# Mutating an antibody Fv against a Mycoplasmopsis synoviae ABM domain

The starting design is an antibody Fv directed at an ABM domain-containing protein from Mycoplasmopsis synoviae.

Target: MIFIKATLYKVASEKIKGFIDYLYVFVKKSQMQELNLSFEYAITKKDQEVVSVLLVQRWTNKQAYEAFVTKEEFKKEFFTLKSFAKETSLVFEVTTAK

Starting design: VH: QVQLVQSGAEVKKPGASVKVSCKASGYAFLYRAIHWVRQAPGQGLEYMGWIEPREGKTNYAQKFQGRVTMTRDTSISTVYMEVRRLRSDDTAVYYCATGKQILGVWGQGTLVTVSS VL: DIVMTQSPSSLSASVGDRVTITCRASQNIYAFVHWYQHEPGKAPKLLIYAASILRGGVTSRFSGSGSGTDFTLTISTLQPEDFATYYCLQSDGEPFTFGGGTKVDIK

This is the structural model for those sequences.
């Protein structure tokens, strides 16, 4: 049914402002995709050296997500997000039960 | 197929209220705000505000604050927009539209005529 | 409120012409402008969103450009079905605000 993906970005504290500024625009553009149900981020942990940012996205189905990430424009944007971070990790991805 | 179907045209006298319904189908109703936009005769489109169905949270453009109330009934995937203390310059076609930011799907419009 | 200044307010053009419509925002709105086509008696139709992204199913004669404060809608080869009123809408700040509209009439 609904596809949900959570990704954690660990970003150096000196780069966090640039990362959030970029993410603001990226999140709003992603929310405009017709089959996107939600696309949100939150700072989940902050210490002197590293800030952790959780990105959670919900799509009508997995096919909608796959179509989104294969668009050239959005492939480049995900690459850019990853390049900001010291570490990028998948927290989970699931399809909700029927 | 995402669809918004609005209630029929209304004729009202000044000082009355009108309540327009907008029934949604074909998408996850709780995940998208419903926006309201109107167009008076000879005028451009005018943004009124939004309601998000999950919690019923609303946001109204300043011009409409205090006169407009938006509500929803999640059991029938319907939102309502009420304008109180109607004036002749509230005569317009009222549209509902859905989308997080980009009003992608619109209802057919509801003509509200305010005349004495 | 963010003011969207749309120009021209009206224009006359022939089938086949290239048409350009502009919107200027009173402040930086990044790329959060959307373009709608509105025919009398019909609901508005989304053409372009996020300044430059063509909505699926919309003819590629329509294109959009710009960022920051200055935005443009272009119709490359005007067709009979394109005679309508066009609006920009900004969605960066609340409330969302429309431009004043551009009526495109047949010459």
């Amino acid at each position: 049914m609904i596809f949900i993906k959570a990704t954690l970005y660990k970003v150096a504290s000196e780069k966090i402002k640039g990362f959030i500024d970029y993410l603001y625009v990226f999140v709003k553009k992603s929310q405009m995709q017709e089959l996107n149900l939600s696309f949100e981020y939150a700072i989940t942990k902050k210490d002197q050296e590293v800030v952790s940012v959780l990105l959670v996205q919900r799509w009508t189905n997995k096919q909608a997500y796959e179509a989104f990430v294969t668009k050239e424009e959005f492939k480049k944007e995900f690459f850019t997000l990853k390049s900001f971070a010291k570490e990028t990790s998948l927290v989970f991805e699931v399809t909700t039960a029927k | 197929q995402v669809q918004l179907v609005q209630s029929g045209a209304e004729v009202k006298k000044p000082g009355a209220s009108v309540k327009v319904s907008c029934k949604a189908s074909g998408y996850a109703f709780l995940y998208r705000a419903i926006h309201w936009v109107r167009q008076a005769p000879g005028q451009g489109l005018e943004y009124m505000g939004w309601i998000e169905p999950r919690e019923g949270k609303t946001n109204y453009a300043q011009k409409f604050q205090g006169r407009v109330t938006m509500t929803r009934d999640t059991s029938i995937s319907t939102v309502y927009m009420e304008v109180r203390r109607l004036r002749s310059d509230d005569t317009a076609v009222y549209y509902c539209a859905t989308g997080k930011q980009i009003l992608g799907v619109w209802g057919q419009g509801t003509l509200v005529t305010v005349s004495s | 409120d963010i003011v969207m200044t749309q120009s021209p307010s009206s224009l006359s053009a022939s089938v086949g012409d290239r048409v350009t419509i502009t919107c200027r925002a009173s402040q930086n709105i990044y790329a959060f402008v959307h373009w709608y086509q509105h025919e009398p008696g019909k609901a508005p139709k989304l053409l372009i969103y996020a300044a430059s992204i063509l909505r699926g199913g919309v003819t590629s004669r329509f294109s959009g450009s710009g960022s920051g404060t200055d935005f443009t809608l272009t119709i490359s080869t005007l067709q009979p079905e394109d005679f309508a009123t066009y609006y920009c809408l900004q969605s960066d700040g609340e409330p969302f605000t429309f431009g004043g509209g551009t009526k495109v009439d047949i010459k």

HC and LC denote the binder's heavy and light chains, each numbered sequentially. All structures and outcomes here are computed, not measured.

The Fv sits on a target helix and the following loop. LC F32, H34 and Y49 and HC Q101 and I102 surround target M32. LC D92 forms a salt bridge with target K28, and LC R55 with target E34. Each round mutates the incumbent, the best design so far.

## Round 1: LC F32Y/R55D

Problem: Before I order LC F32Y/R55D, does it hurt binding?

Solution: Yes, predicted binding suffers badly, and no reliable pose emerges. LC F32 lies against target V25, K28 and M32, where a hydroxyl may fit poorly. LC R55D puts like charge opposite target E34. Either could be responsible.

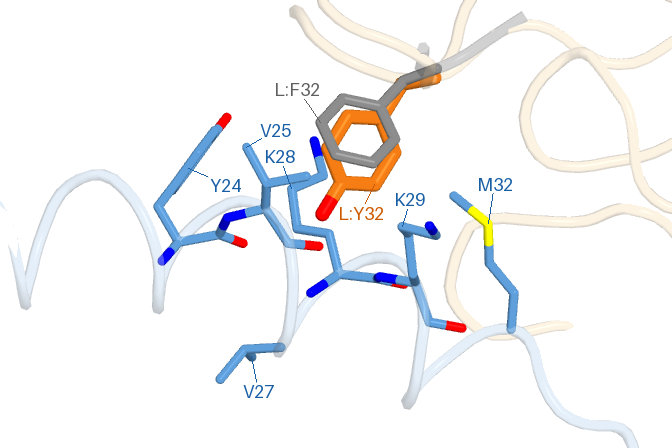
LC F32Y overlaid on the incumbent's pose near target V25, K28 and M32, with the old side chain gray, the new orange and the target blue. Each close-up shows one of several predicted models, with close polar atoms joined by dashes; the description keeps to bonds found in a majority of the models.

## Round 2: LC Y49S/S91D

Problem: Tell me if LC Y49S/S91D compromises binding.

Solution: It does, by prediction, and placement becomes uncertain. Framework residue LC Y49 touches target M32 and hydrogen-bonds to target Q33, a reach serine probably lacks. LC S91, whose backbone bonds to target K28, acquires a charge that may be hard to bury.

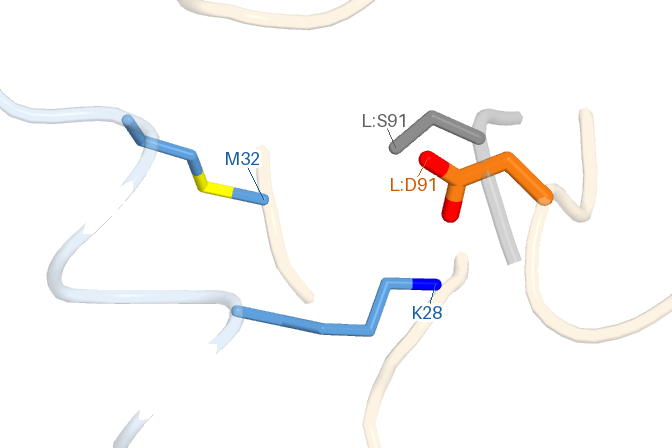
LC S91D beside target K28 and M32.

## Round 3: LC Y30F

Problem: Is LC Y30F a stronger binder than the incumbent?

Solution: No, it is predicted to be equivalent, so the incumbent stays. Both rings rest on target Y24 and V25, suggesting the hydroxyl adds little.

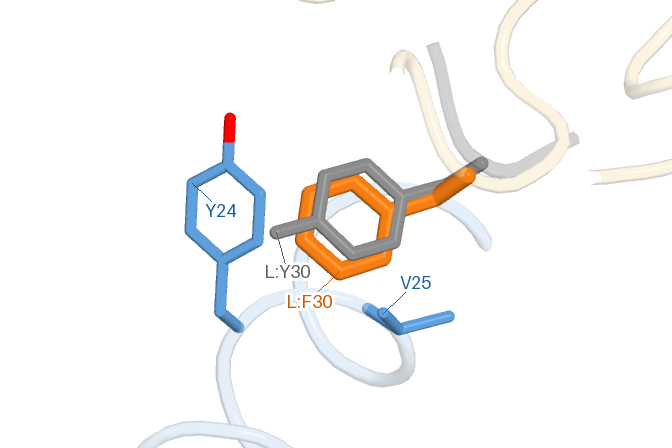
LC Y30F beside target Y24 and V25.

## Round 4: HC K100P and LC Y49W

Problem: In which direction does this pair push binding?

Solution: Sharply downward in the model, with no dependable pose. Proline replaces a lysine touching target Q31 and may distort CDR-H3. Tryptophan adds bulk and removes the hydroxyl where LC Y49 meets target M32 and Q33.

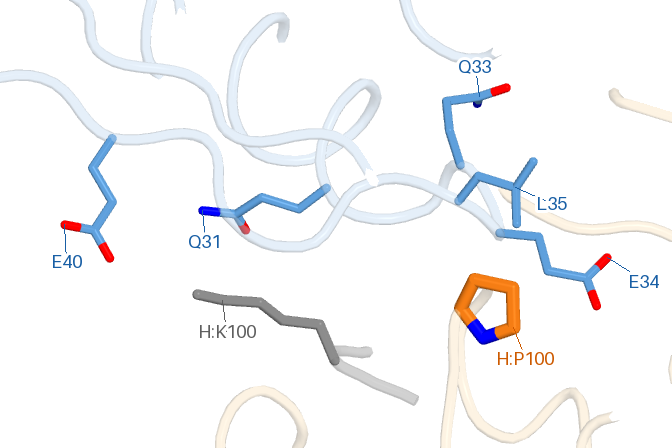
HC K100P overlaid on the incumbent's pose near target Q31, Q33 and E34.

## Round 5: LC D92E

Problem: Before I order LC D92E, does it hurt binding?

Solution: No, it is predicted to help, and joins the incumbent. Glutamate keeps the hydrogen bond to target Y24 and the salt bridge to target K28, perhaps reaching them more comfortably. LC I53 gains target F74, although the backbone bonds from LC 91 and 92 to target K28 disappear, as does HC Y31's contact with target L37.

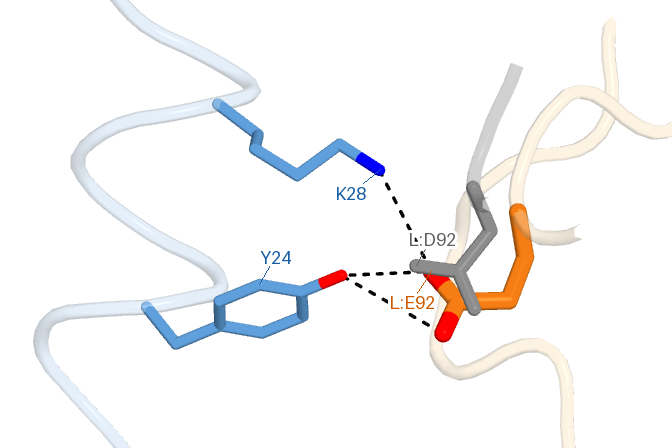
LC D92E beside target Y24 and K28.

## Round 6: HC K100M and LC A31Y

Problem: Tell me if this pair compromises binding.

Solution: Yes, modelled binding weakens. HC K100 now touches target M32 and hydrogen-bonds to the target N36 backbone; methionine cannot donate that bond and meets target L35 instead. LC A31Y adds packing on target V25 and K29, but contacts with target Y24, Q31 and F74 vanish, possibly outweighing the gains.

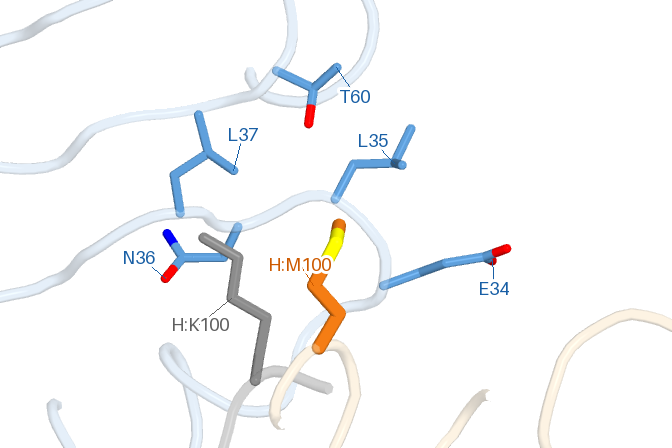
HC K100M near target L35 and N36, with the old binder overlaid on the new pose.

## Round 7: HC Q101N and LC F32Y

Problem: Is this variant a stronger binder than the incumbent?

Solution: No, it is predicted to be far weaker, without a trustworthy pose. HC Q101N shortens an amide bonded to target Q31, while LC F32Y again brings a hydroxyl toward the target helix. Their effects cannot be separated here.

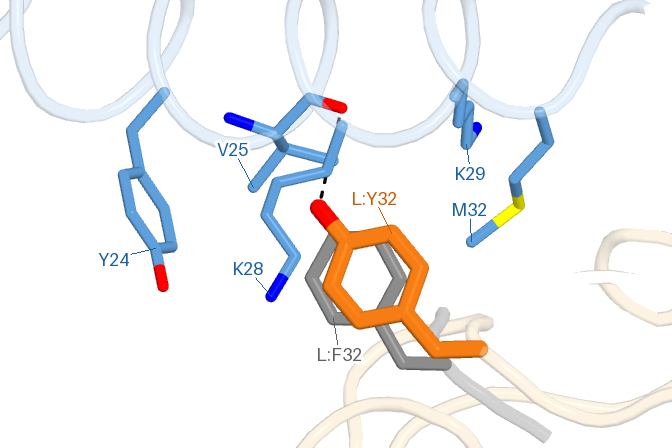
LC F32Y beside target V25, K28 and M32.

## Round 8: HC R32Y and LC A50W

Problem: Which way does this pair push binding?

Solution: Steeply downward by computation, leaving the pose unresolved. HC R32Y removes the charge now paired with target E34. LC A50W puts a large ring where a methyl group meets target K29, probably crowding it.

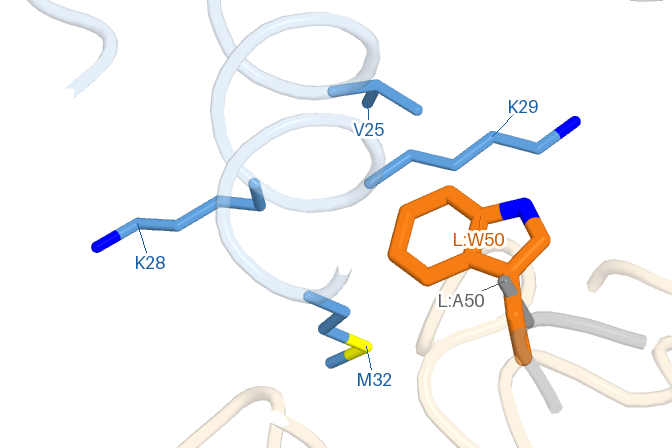
LC A50W beside target K28, K29 and M32.

## Round 9: LC Y49H

Problem: Before I order LC Y49H, does it hurt binding?

Solution: Yes, predicted binding suffers. Histidine still touches target M32 but loses the hydrogen bond to target Q33, suggesting tyrosine's reach matters. HC Q101 also loses its bond to target Q31.

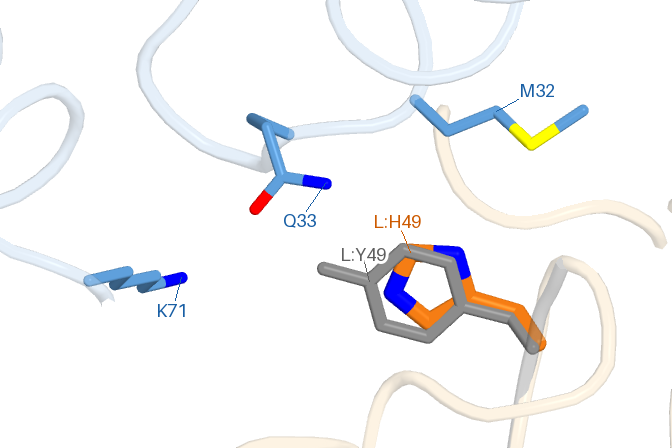
LC Y49H beside target M32 and Q33.

## Round 10: HC Y31T and LC S52N

Problem: Tell me if this pair compromises binding.

Solution: It doesn't; predicted binding strengthens, and both mutations carry forward. Neither position, in CDR-H1 and CDR-L2, touches the target consistently before or after, so contacts do not explain the gain.

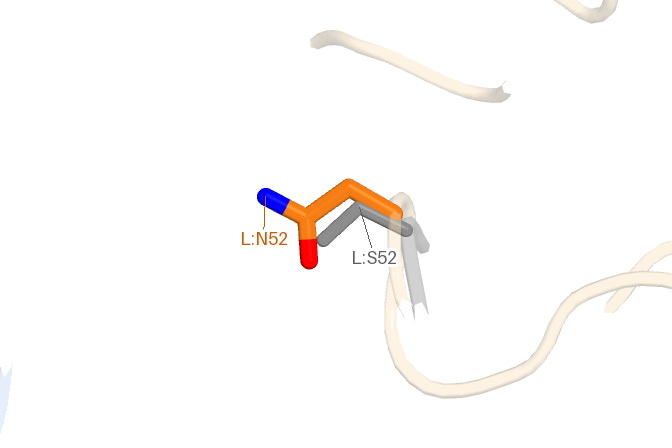
LC S52N, with no target residue near enough to draw.

## Round 11: HC R32K and LC A31Q

Problem: Is this variant a stronger binder than the incumbent?

Solution: No, it is modelled as weaker. Lysine keeps the salt bridge to target E34, and glutamine turns a marginal contact with target K29 into a hydrogen bond. Packing on target M32 passes from HC K100 to HC Q101. None of this clearly explains the decline.

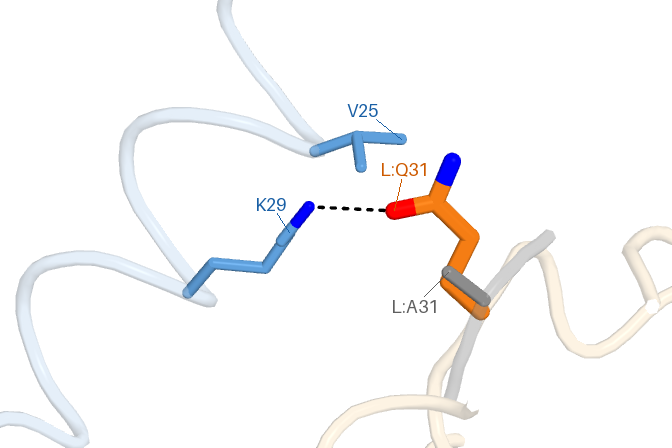
LC A31Q beside target V25 and K29.

## Round 12: HC K100M and LC I53K

Problem: In which direction does this pair push binding?

Solution: Far downward, by prediction, with no settled pose. Methionine again removes the amine that bonds to the target N36 backbone. LC I53K puts a charge where isoleucine meets target F74, plausibly a poor match.

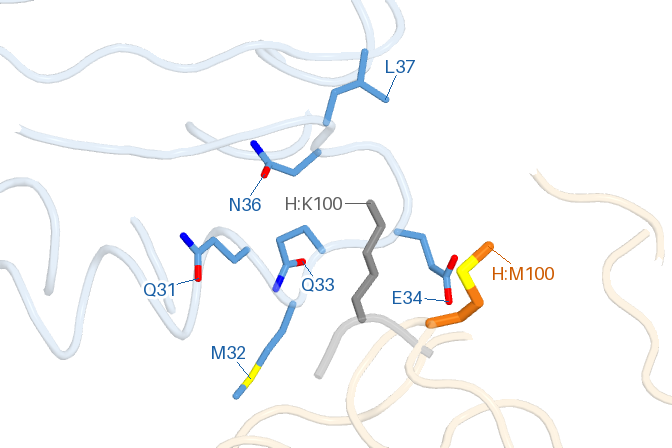
HC K100M overlaid on the incumbent's pose near target M32, E34 and N36.

## Round 13: HC A28N and LC Y30R

Problem: Before I order this pair, does it hurt binding?

Solution: No, it is predicted to be essentially neutral, and the incumbent stays. HC 28 makes no lasting contact either way. Arginine still lies on target Y24 and V25, presumably through its aliphatic stem. LC E92 loses its bonds to target Y24 and K28, while HC Q101 gains one to the latter.

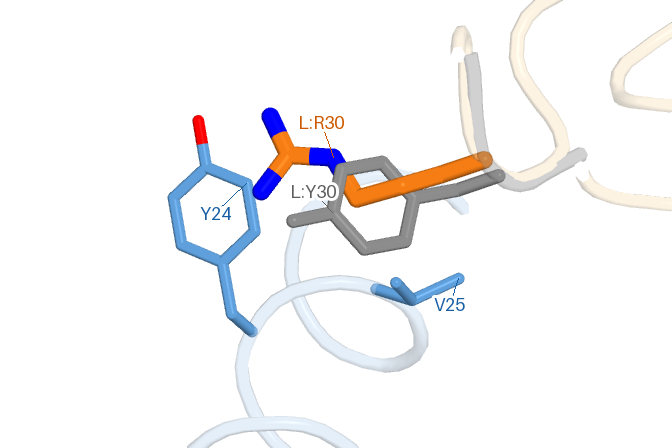
LC Y30R beside target Y24 and V25.

## Round 14: LC F32V

Problem: Tell me if LC F32V compromises binding.

Solution: Yes, computed binding drops. Phenylalanine spans target Y24, V25, K28 and M32, whereas valine only grazes the last two. It seems too small to cover this helix face.

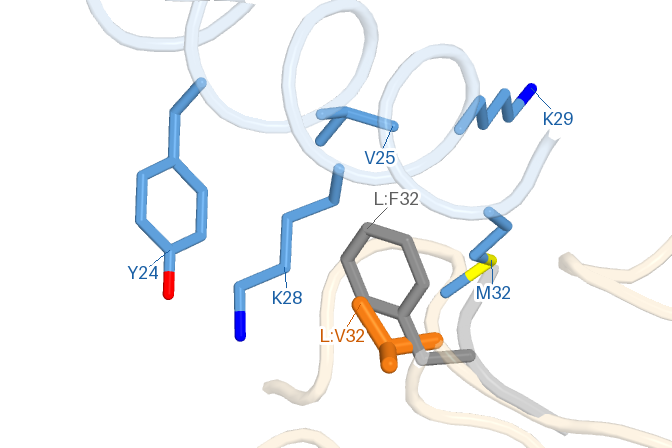
LC F32V beside target Y24, V25, K28 and M32.

## Round 15: HC Q101N and LC I53L

Problem: Is this variant a stronger binder than the incumbent?

Solution: Yes, it is predicted to be stronger and becomes the incumbent. Asparagine gives up the bond to target Q31 and just brushes target M32. Leucine extends packing from target F74 to K29 and E73 as well. That broader fit may explain the gain, though neither mutation is tested alone.

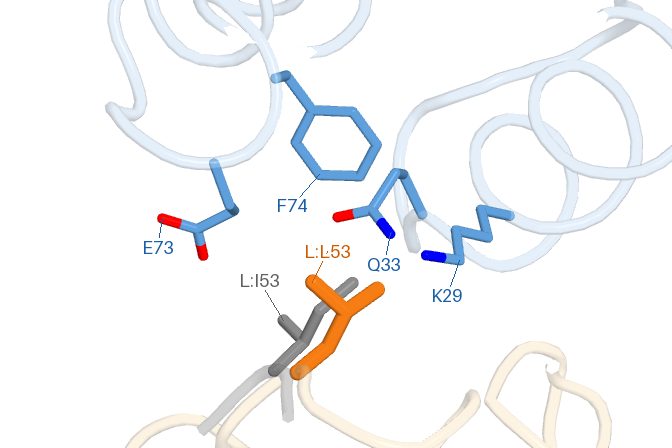
LC I53L beside target K29, E73 and F74.

## Round 16: LC F32Y/H34N

Problem: Which way does LC F32Y/H34N push binding?

Solution: Strongly downward in the model, with no credible pose. Both original rings touch target M32; one gains a hydroxyl and the other becomes a smaller amide. Every variant carrying LC F32Y fares this poorly, implicating it without isolating it.

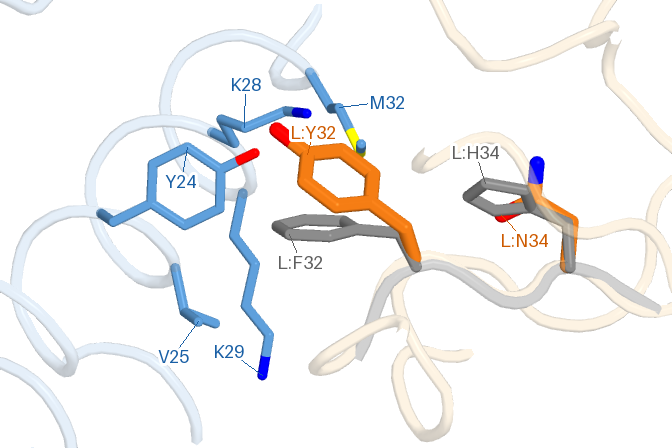
LC F32Y/H34N overlaid on the incumbent's pose near target V25, K28 and M32.

## Round 17: HC N101F/I102Y

Problem: Before I order HC N101F/I102Y, does it hurt binding?

Solution: Yes, predicted binding suffers. Phenylalanine adds packing on target Q31 and M32, and tyrosine keeps contact with target M32 while bonding to its backbone. However, LC L53 loses target K29. Two bulky CDR-H3 rings may shift the fit.

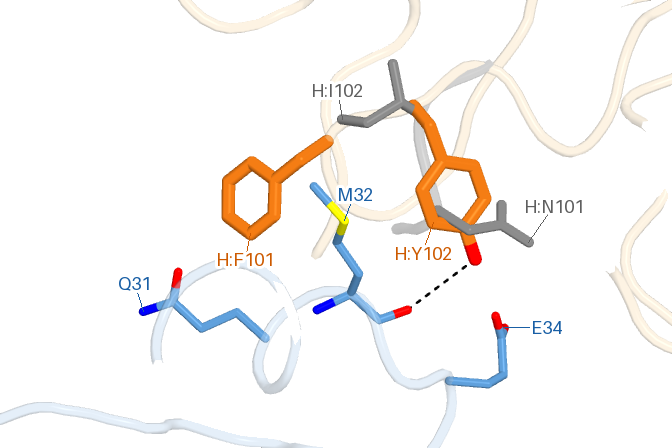
HC N101F/I102Y beside target Q31, M32 and E34.

## The final design

The best design comes from round 15 and carries HC Y31T/Q101N and LC S52N/I53L/D92E. It is predicted to bind far better than the start, with moderate confidence in its interface.

Final design: VH: QVQLVQSGAEVKKPGASVKVSCKASGYAFLTRAIHWVRQAPGQGLEYMGWIEPREGKTNYAQKFQGRVTMTRDTSISTVYMEVRRLRSDDTAVYYCATGKNILGVWGQGTLVTVSS VL: DIVMTQSPSSLSASVGDRVTITCRASQNIYAFVHWYQHEPGKAPKLLIYAANLLRGGVTSRFSGSGSGTDFTLTISTLQPEDFATYYCLQSEGEPFTFGGGTKVDIK

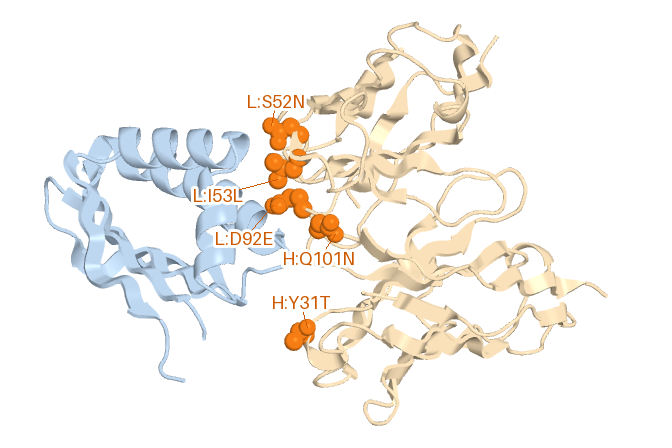
The final complex, with the target pale blue, the binder pale orange and mutated side chains as orange spheres.

## What this target wants

The predictions favor enclosing target M32 with LC F32, H34 and Y49 and HC I102, with phenylalanine covering the helix and tyrosine reaching target Q33. They favor leucine at LC 53 against target K29, E73 and F74, beside a small LC A50. LC 30 tolerates several large side chains.

Around this core, they favor LC E92 for target Y24 and K28, HC R32 for target E34, and HC K100 for the target N36 backbone.

They disfavor shrinking LC F32 or putting histidine at LC 49. On evidence from paired mutations only, they also discourage LC F32Y, replacing HC K100, a charge at LC 53, and bulky rings at LC 50 or HC 101 and 102. Added contacts alone do not ensure better predicted binding.